# Redesigning a minibinder against flagellar assembly factor FliW

The target was flagellar assembly factor FliW from Microbacteriaceae.

Target sequence: MTAPVRTPHAAVTFVTPPPGFAPHVRFALDDVLGADGLFALRAEDDPDIRLFVVDSTVYVPDYAPEVHTEDLDAIGAAEPDDVLVLVVATIDGGSPVVNLMAPVLVGRESGLASQVILDGDDWPLRARLGSLAS

Starting binder: MSRIEKLAKVLKEEIKELKAKGIPADGESLINGIFAKERLKKTGDKELKEEVYKPYKESKKIYGERFKKNYDKVDKIIKQ

In silico complex, binder last:
């Protein structure tokens, strides 16, 4: 059995360190095989700093955070379509749980990123995927 | 297997393997500690509220000794 291949898809540079991870801005965004749209964000200068993120368009298609022009400008994106919107994911009670309050925005062409903490209570800090009965 | 079921399976195994190596990839524990601090900044409160900080405290109670390096980093951030 071959171990899952982890190759960096892109070097991702945060304009400002993700909340709580100062001074780290340089990350690798690695595919995690076996689940579409699942990535590991790995700090290039500290192997113990590692987050899992998912592509929100794959797992939360109704997610519509207010992305301000200032946020787009900061990551070198001209339009919202130029932005990869990732959300931090973990496991709780056997179910994936994602953070919809603080998306990670990645400029697709620039490789610049910012984790934005949204105002208000429109999007929960912990959203359990697969909780819908259907 | 559904997309969400595949995600759960893969994420569970990845987190399990990192924890076995002494690398806390339990995003819940680290994320909750980070967001407890950042939410306090946004609300202007001088102290962390129990409901914001509780998930981090519970995770640290369980994993703090095995993953001491990582929880010490987060504690340092919280104290600033």
């Amino acid at each position: 059995m071959t171990a899952p291949v982890r190759t960096p898809h892109a070097a991702v540079t945060f304009v400002t360190p993700p909340p709580g991870f100062a001074p780290h801005v340089r990350f690798a965004l690695d595919d995690v095989l076996g689940a579409d749209g699942l990535f590991a964000l790995r700090a290039e200068d500290d192997p113990d700093i590692r987050l899992f993120v998912v592509d929100s368009t794959v797992y939360v298609p109704d997610y519509a955070p207010e992305v301000h022009t200032e946020d787009l400008d900061a990551i070198g994106a001209a339009e919202p379509d130029d932005v990869l919107v990732l959300v931090v994911a973990t496991i709780d009670g056997g179910s994936p749980v994602v953070n919809l309050m603080a998306p990670v925005l990645v400029g697709r062409e620039s490789g610049l990123a910012s984790q934005v903490i949204l105002d208000g209570d429109d999007w929960p800090l912990r959203a359990r995927l697969g909780s819908l009965a259907s | 297997m559904s997309r969400i079921e595949k995600l759960a399976k893969v994420l569970k195994e990845e987190i399990k393997e990192l924890k076995a190596k002494g690398i806390p990839a339990d995003g819940e524990s680290l994320i909750n500690g980070i967001f407890a601090k950042e939410r306090l900044k946004k609300t202007g409160d001088k102290e962390l509220k129990e409901e914001v900080y509780k998930p981090y405290k519970e995770s640290k109670k369980i994993y703090g000794e095995r993953f001491k390096k990582n929880y010490d980093k987060v504690d340092k951030i919280i104290k600033q």

All structures and outcomes here were computed, not measured.

## Step 1. L18P

Predicted binding with L18P worsened. The binder's L18, on helix 1, had rested against target R50 and F52. Proline kept neither contact, and the pose shifted. Lacking a backbone NH, it may also have disturbed the helix.

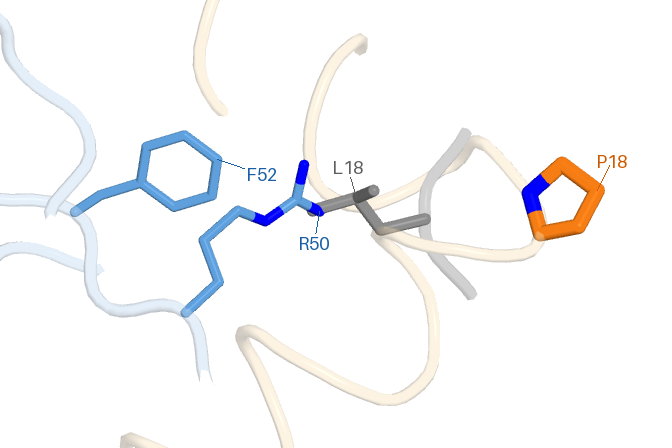
L18P, with the old side chain in gray, the new one in orange and target R50 and F52 in blue. The close-ups each come from a single predicted structure, whose polar contacts are dashed; the text follows the consensus of the predictions, so the two can differ.

## Step 2. K73E+I77V

The prediction for K73E+I77V was neutral. On helix 4, E73 grazed target G20 and A22, which lysine had not held, while V77 gave up isoleucine's faint contact with target G20. The pose shifted, and the starting design stayed the current lead.

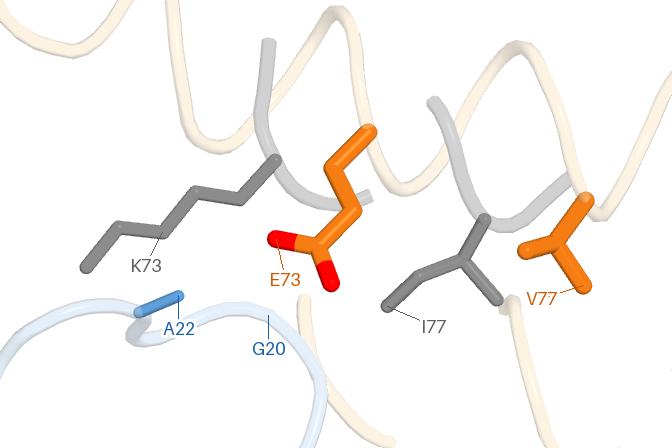
K73E+I77V near target G20 and A22, with the old binder laid onto the new pose.

## Step 3. G33A+F35H+K73E

Scored against the current lead, G33A+F35H+K73E was predicted to bind better, and it was carried forward. On helix 2, H35 kept phenylalanine's contacts with target A102 and I117 and added Q115. A33 made no lasting contact, though alanine generally favors a helix more than glycine does. This time E73 hydrogen-bonded to the target backbone at G20 and A22. The pose also moved, and no single change could be credited.

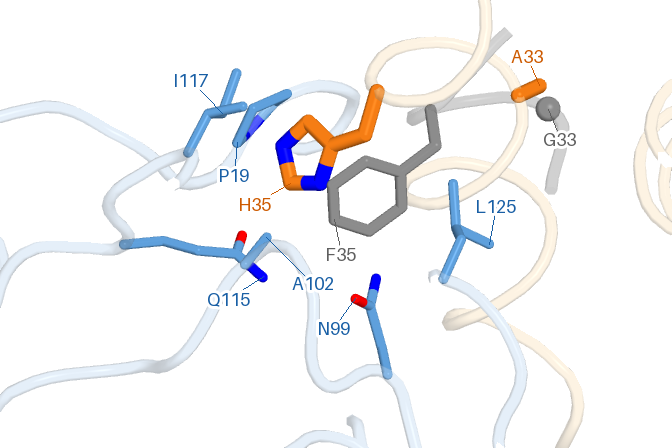
F35H and G33A with target N99, A102, Q115 and I117.

## Step 4. L7V+N32A+R66Y

Modelled binding with L7V+N32A+R66Y worsened. The binder's L7 had reached target L38, V54, Y59 and P96; the shorter valine kept only the last two. A32 lost asparagine's hydrogen bond to target N99, and Y66 traded arginine's salt bridge with target D48 for a hydrogen bond. Any of these could have contributed.

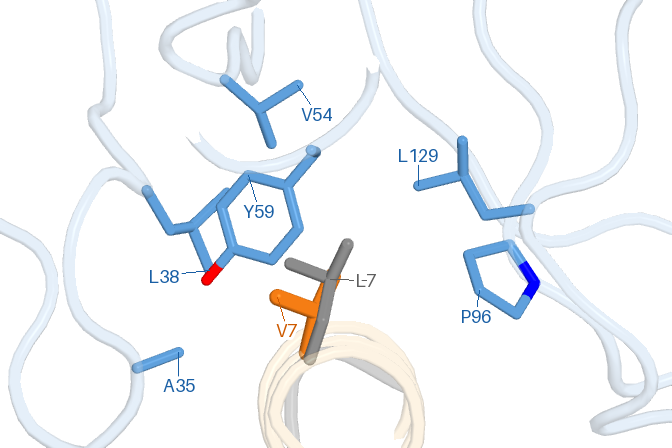
L7V with target L38, V54, Y59 and P96.

## Step 5. K49L

K49L was a predicted improvement and became the current lead. Neither side chain at this helix 3 position held on to the target. Elsewhere, binder E28 gained a hydrogen bond to target T90 and binder H35 exchanged target Q115 for M101, so the effect was presumably indirect.

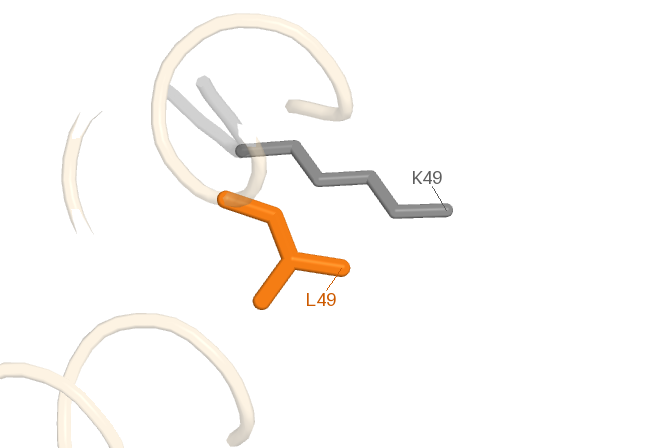
K49L, with no target residue close enough to draw.

## Step 6. I15K+Y53L

The I15K+Y53L variant was predicted to bind better than the current lead, and replaced it. Binder I15 had touched only target I91. Lysine, a long hydrocarbon stem with a polar tip, also lay against target F52 and T90 and hydrogen-bonded to T90. Position 53 made no steady contact before or after, but its share could not be separated.

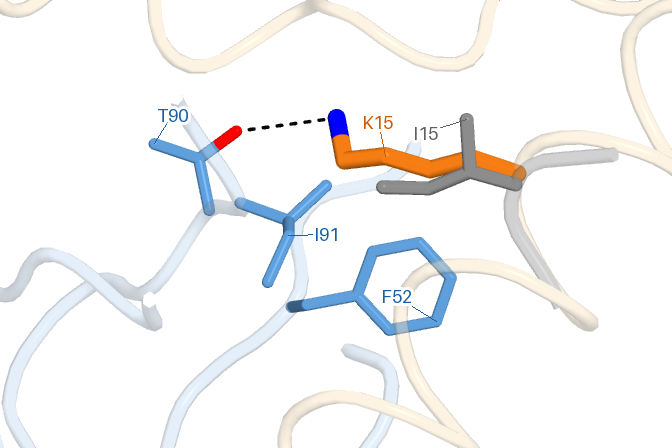
I15K with target F52, T90 and I91.

## Step 7. I23R+P24K

Predicted binding with I23R+P24K fell sharply. In the loop after helix 1, R23 lost isoleucine's contact with target D48, while K24, like proline, only brushed target D48 and R50. Removing proline may have loosened the loop, and two new positive charges near target R50 may have been unwelcome.

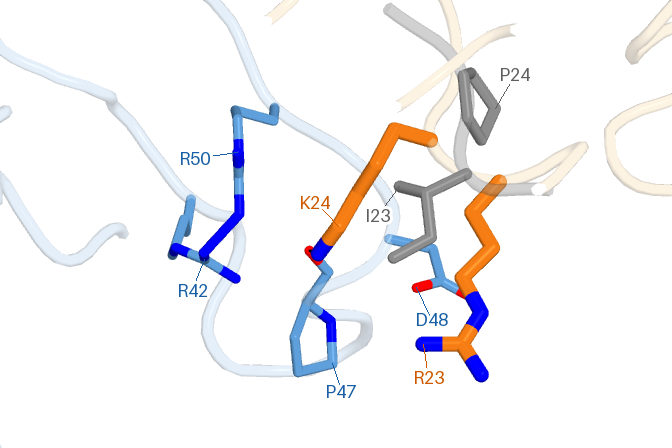
I23R+P24K with target P47, D48 and R50.

## Step 8. L11E

L11E was a large predicted setback. The binder's L11 had nestled against target L38 and F52. Glutamate left them for target T90 and I91, hydrogen-bonding to their backbone. Those bonds probably could not repay the cost of putting a charge into so hydrophobic a site.

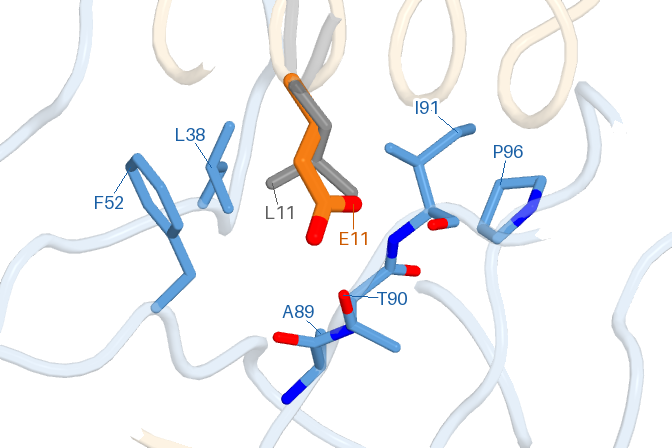
L11E with target L38, F52, T90 and I91.

## Step 9. L11E+E28R+I31D

Against the current lead, L11E+E28R+I31D was predicted to bind far worse. The complex could not be placed reliably, so the new contacts were unknown. Besides repeating L11E, it reversed the charge of binder E28, which had hydrogen-bonded to target T90, and put an acid where binder I31 had met the hydrophobic target residues F21 and L51.

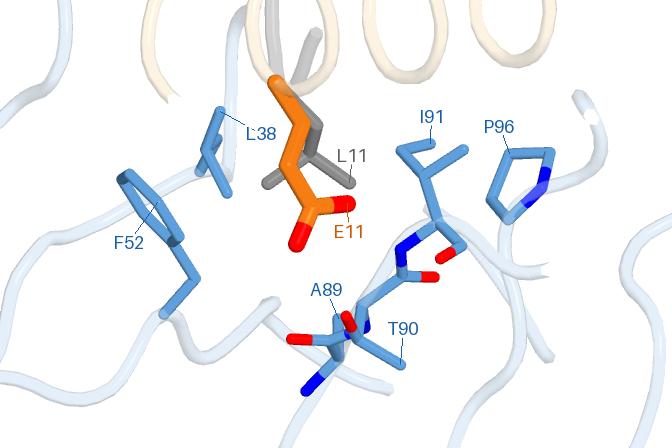
L11E with target L38, F52 and A89.

## Step 10. K57E+F67M

Computed binding with K57E+F67M improved, and both changes were kept. M67, in a loop, touched target D48 where phenylalanine had touched I49, and position 57 stayed clear of the target. Binder L11 picked up target A89 and T90, and binder N32 bonded to target N99, although K15 lost its hydrogen bond. These mixed shifts did not clearly explain the gain.

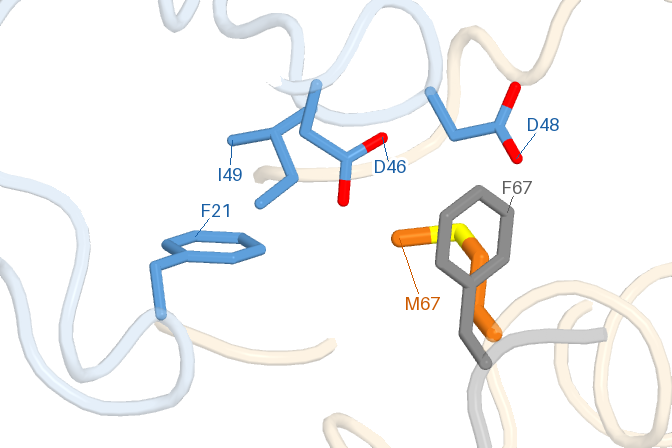
F67M with target D48 and I49.

## Step 11. L11M+L18V

The prediction for L11M+L18V was neutral, so the current lead stayed. M11 kept leucine's contacts with target F52, A89, T90 and I91 and added L38, as might be expected of a flexible hydrophobe. V18 held target R50 but not F52. Either both changes were tolerated or one offset the other.

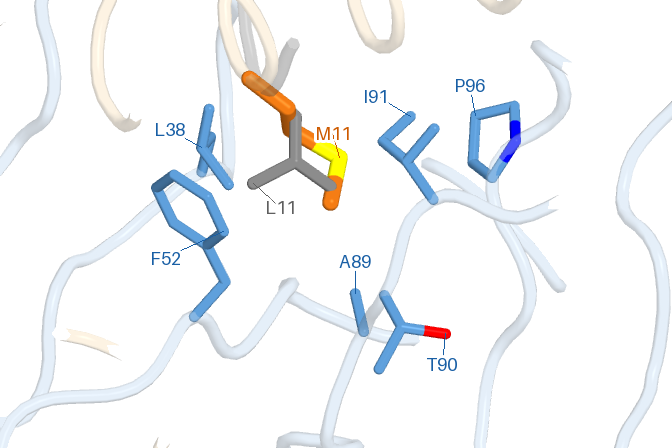
L11M with target L38, F52, A89 and I91.

## Step 12. L11Y+P24E+E28S

The L11Y+P24E+E28S variant was predicted to bind far worse than the current lead. Y11 kept leucine's contacts, reached target L38 and hydrogen-bonded to the target backbone at A89. However, E24 lost proline's contact with target D48, perhaps through charge repulsion, and the short S28 lost glutamate's bond to target T90. Tyrosine's own effect remained unknown.

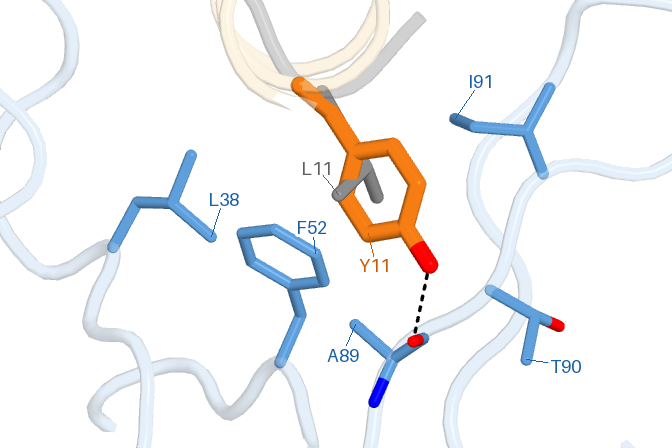
L11Y with target L38, F52 and A89.

## Step 13. I4V+E28F

Modelled binding with I4V+E28F worsened greatly. V4 retained isoleucine's contacts with target P96 and L129. F28 spread across target V88, A89, T90, V97 and V98 but could not hydrogen-bond to T90, and binder L11, K15 and H35 each lost a contact. The bulky ring may have displaced the binder, though it was not tested alone.

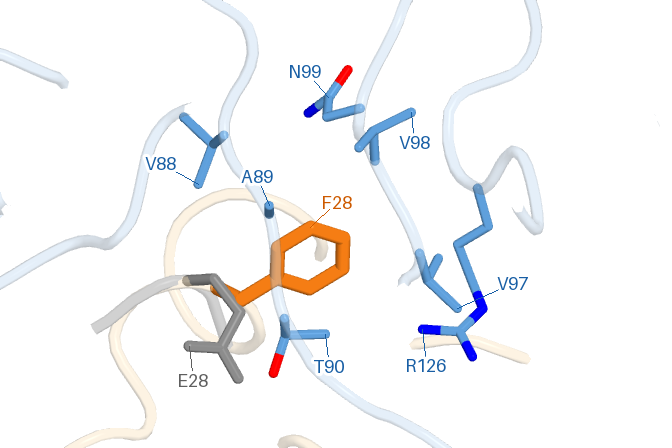
E28F with target V88, T90, V97 and V98.

## Step 14. R66M+E73Q

R66M+E73Q came out as a neutral change in the prediction and was not kept. M66 gave up arginine's salt bridge with target D48, while Q73 kept glutamate's contact with target G20 and added a hydrogen bond to the backbone of A22. The salt bridge was apparently dispensable, or compensated.

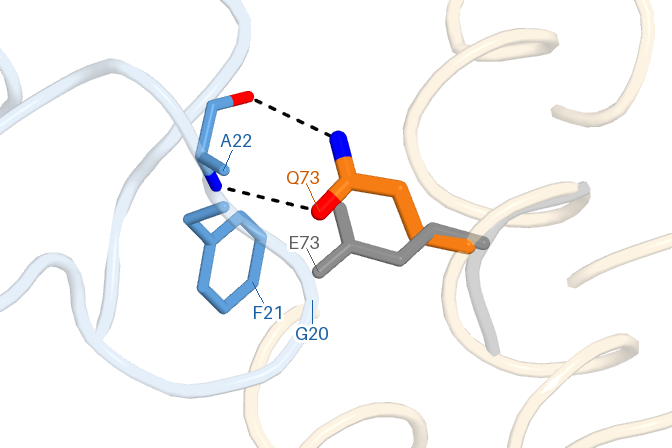
E73Q with target G20, F21 and A22.

## Step 15. L18T+H35F

Compared with the current lead, L18T+H35F was predicted to bind far worse. T18 hydrogen-bonded to target R50 but lost F52. F35 kept most of histidine's neighbors and reached target P19, yet lost target L125 and the hydrogen bond to N99. That fitted a preference for histidine here without proving it.

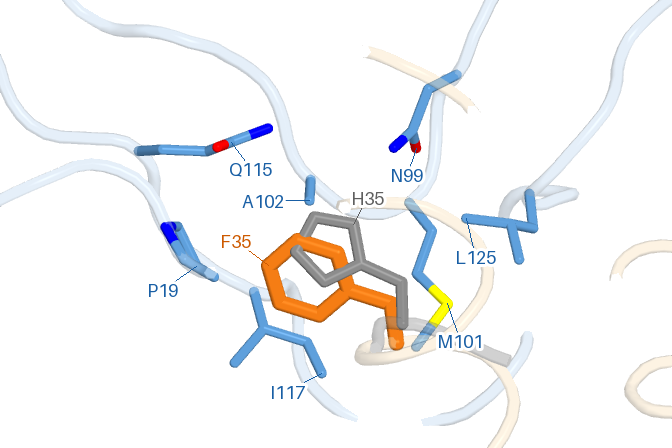
H35F with target P19, N99, M101 and L125.

## Step 16. L18K+E28N+E38L

Predicted binding with L18K+E28N+E38L dropped steeply. K18 still lay against target R50 and F52 but brought a like charge close to the arginine. N28 touched target V88 instead of bonding to T90, and position 38 remained marginal, near target I117. Repulsion and the altered fit at 28 were both plausible causes.

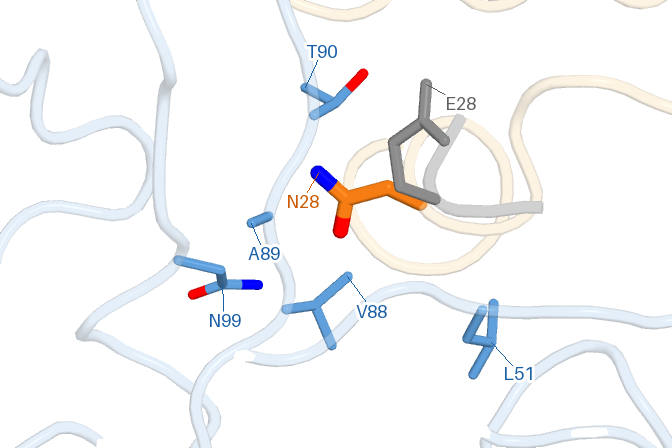
E28N with target V88, T90 and N99.

## Step 17. K6F+K69A

K6F+K69A was predicted to be neutral and was not carried forward. F6 skimmed target G34 and A35 just as lysine had, and A69 lost only a glancing contact with target A22 and P23. Both positions seemed too peripheral to matter much.

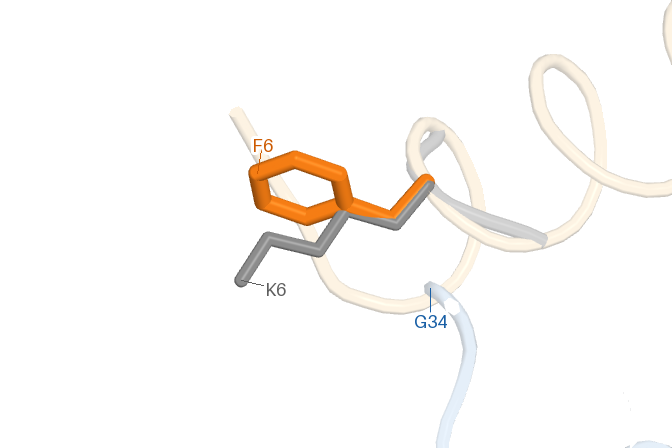
K6F beside target G34.

## Step 18. I31L+L48E

The I31L+L48E variant was predicted to bind about as well as the current lead, which stayed in place. L31 preserved isoleucine's hydrophobic contacts with target F21 and L51 and added V88. E48 still touched target L125, as leucine had, suggesting a site exposed enough to accept a charge.

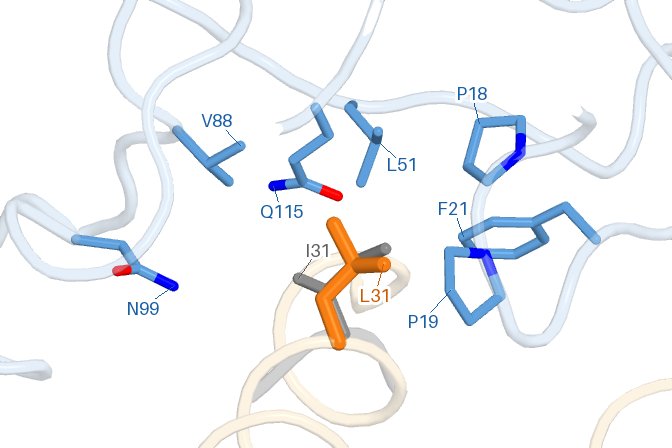
I31L with target F21, L51 and V88.

## Step 19. R3Q+L18F

Computed binding with R3Q+L18F was much worse. Binder R3 had lain along target V58 and Y59, which glutamine hardly reached. F18 kept target R50 but lost F52. Valine had lost that contact in step 11 without a net penalty, so the ring's bulk or the change at position 3 was a likelier cause.

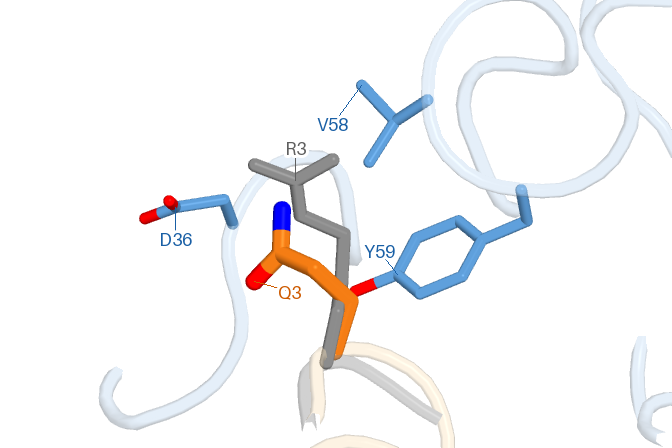
R3Q with target D36, V58 and Y59.

## The final design and what FliW favors

The best design came from step 10 and carried I15K+G33A+F35H+K49L+Y53L+K57E+F67M+K73E. Its modelled interface was confident, and it was predicted to bind far better than the start.

Final binder: MSRIEKLAKVLKEEKKELKAKGIPADGESLINAIHAKERLKKTGDKELLEEVLKPYEESKKIYGERMKKNYDEVDKIIKQ

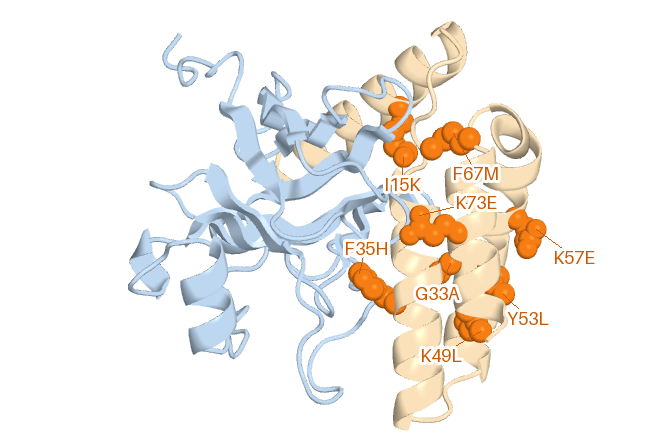
The final complex, with the target in pale blue, the binder in pale orange and side chains differing from the start as orange spheres.

The predictions favored a hydrophobic face on binder helix 1: I4 against target P96 and L129, L7 against target L38, V54 and Y59, and leucine or perhaps methionine at 11 against target F52, A89 and I91. A medium aliphatic side chain suited position 18, beside target R50. Binder R3 and K15 supplied long side chains to lie against target Y59 and F52, respectively.

On helix 2, they favored isoleucine or leucine at 31, against target F21 and L51, flanked by polar residues: E28 bonding to target T90, and N32 and H35 to target N99. Every variant replacing E28 fared far worse, though always with other changes. Binder positions 6, 48, 69 and 73 looked more forgiving.

The clearest things to avoid, each tested alone, were an acid at binder position 11 and proline at 18. Grouped changes also argued against positive charge near target R50 and against replacing I23 and P24 in the binder's loop. Extra contacts or hydrogen bonds did not by themselves ensure better predicted binding.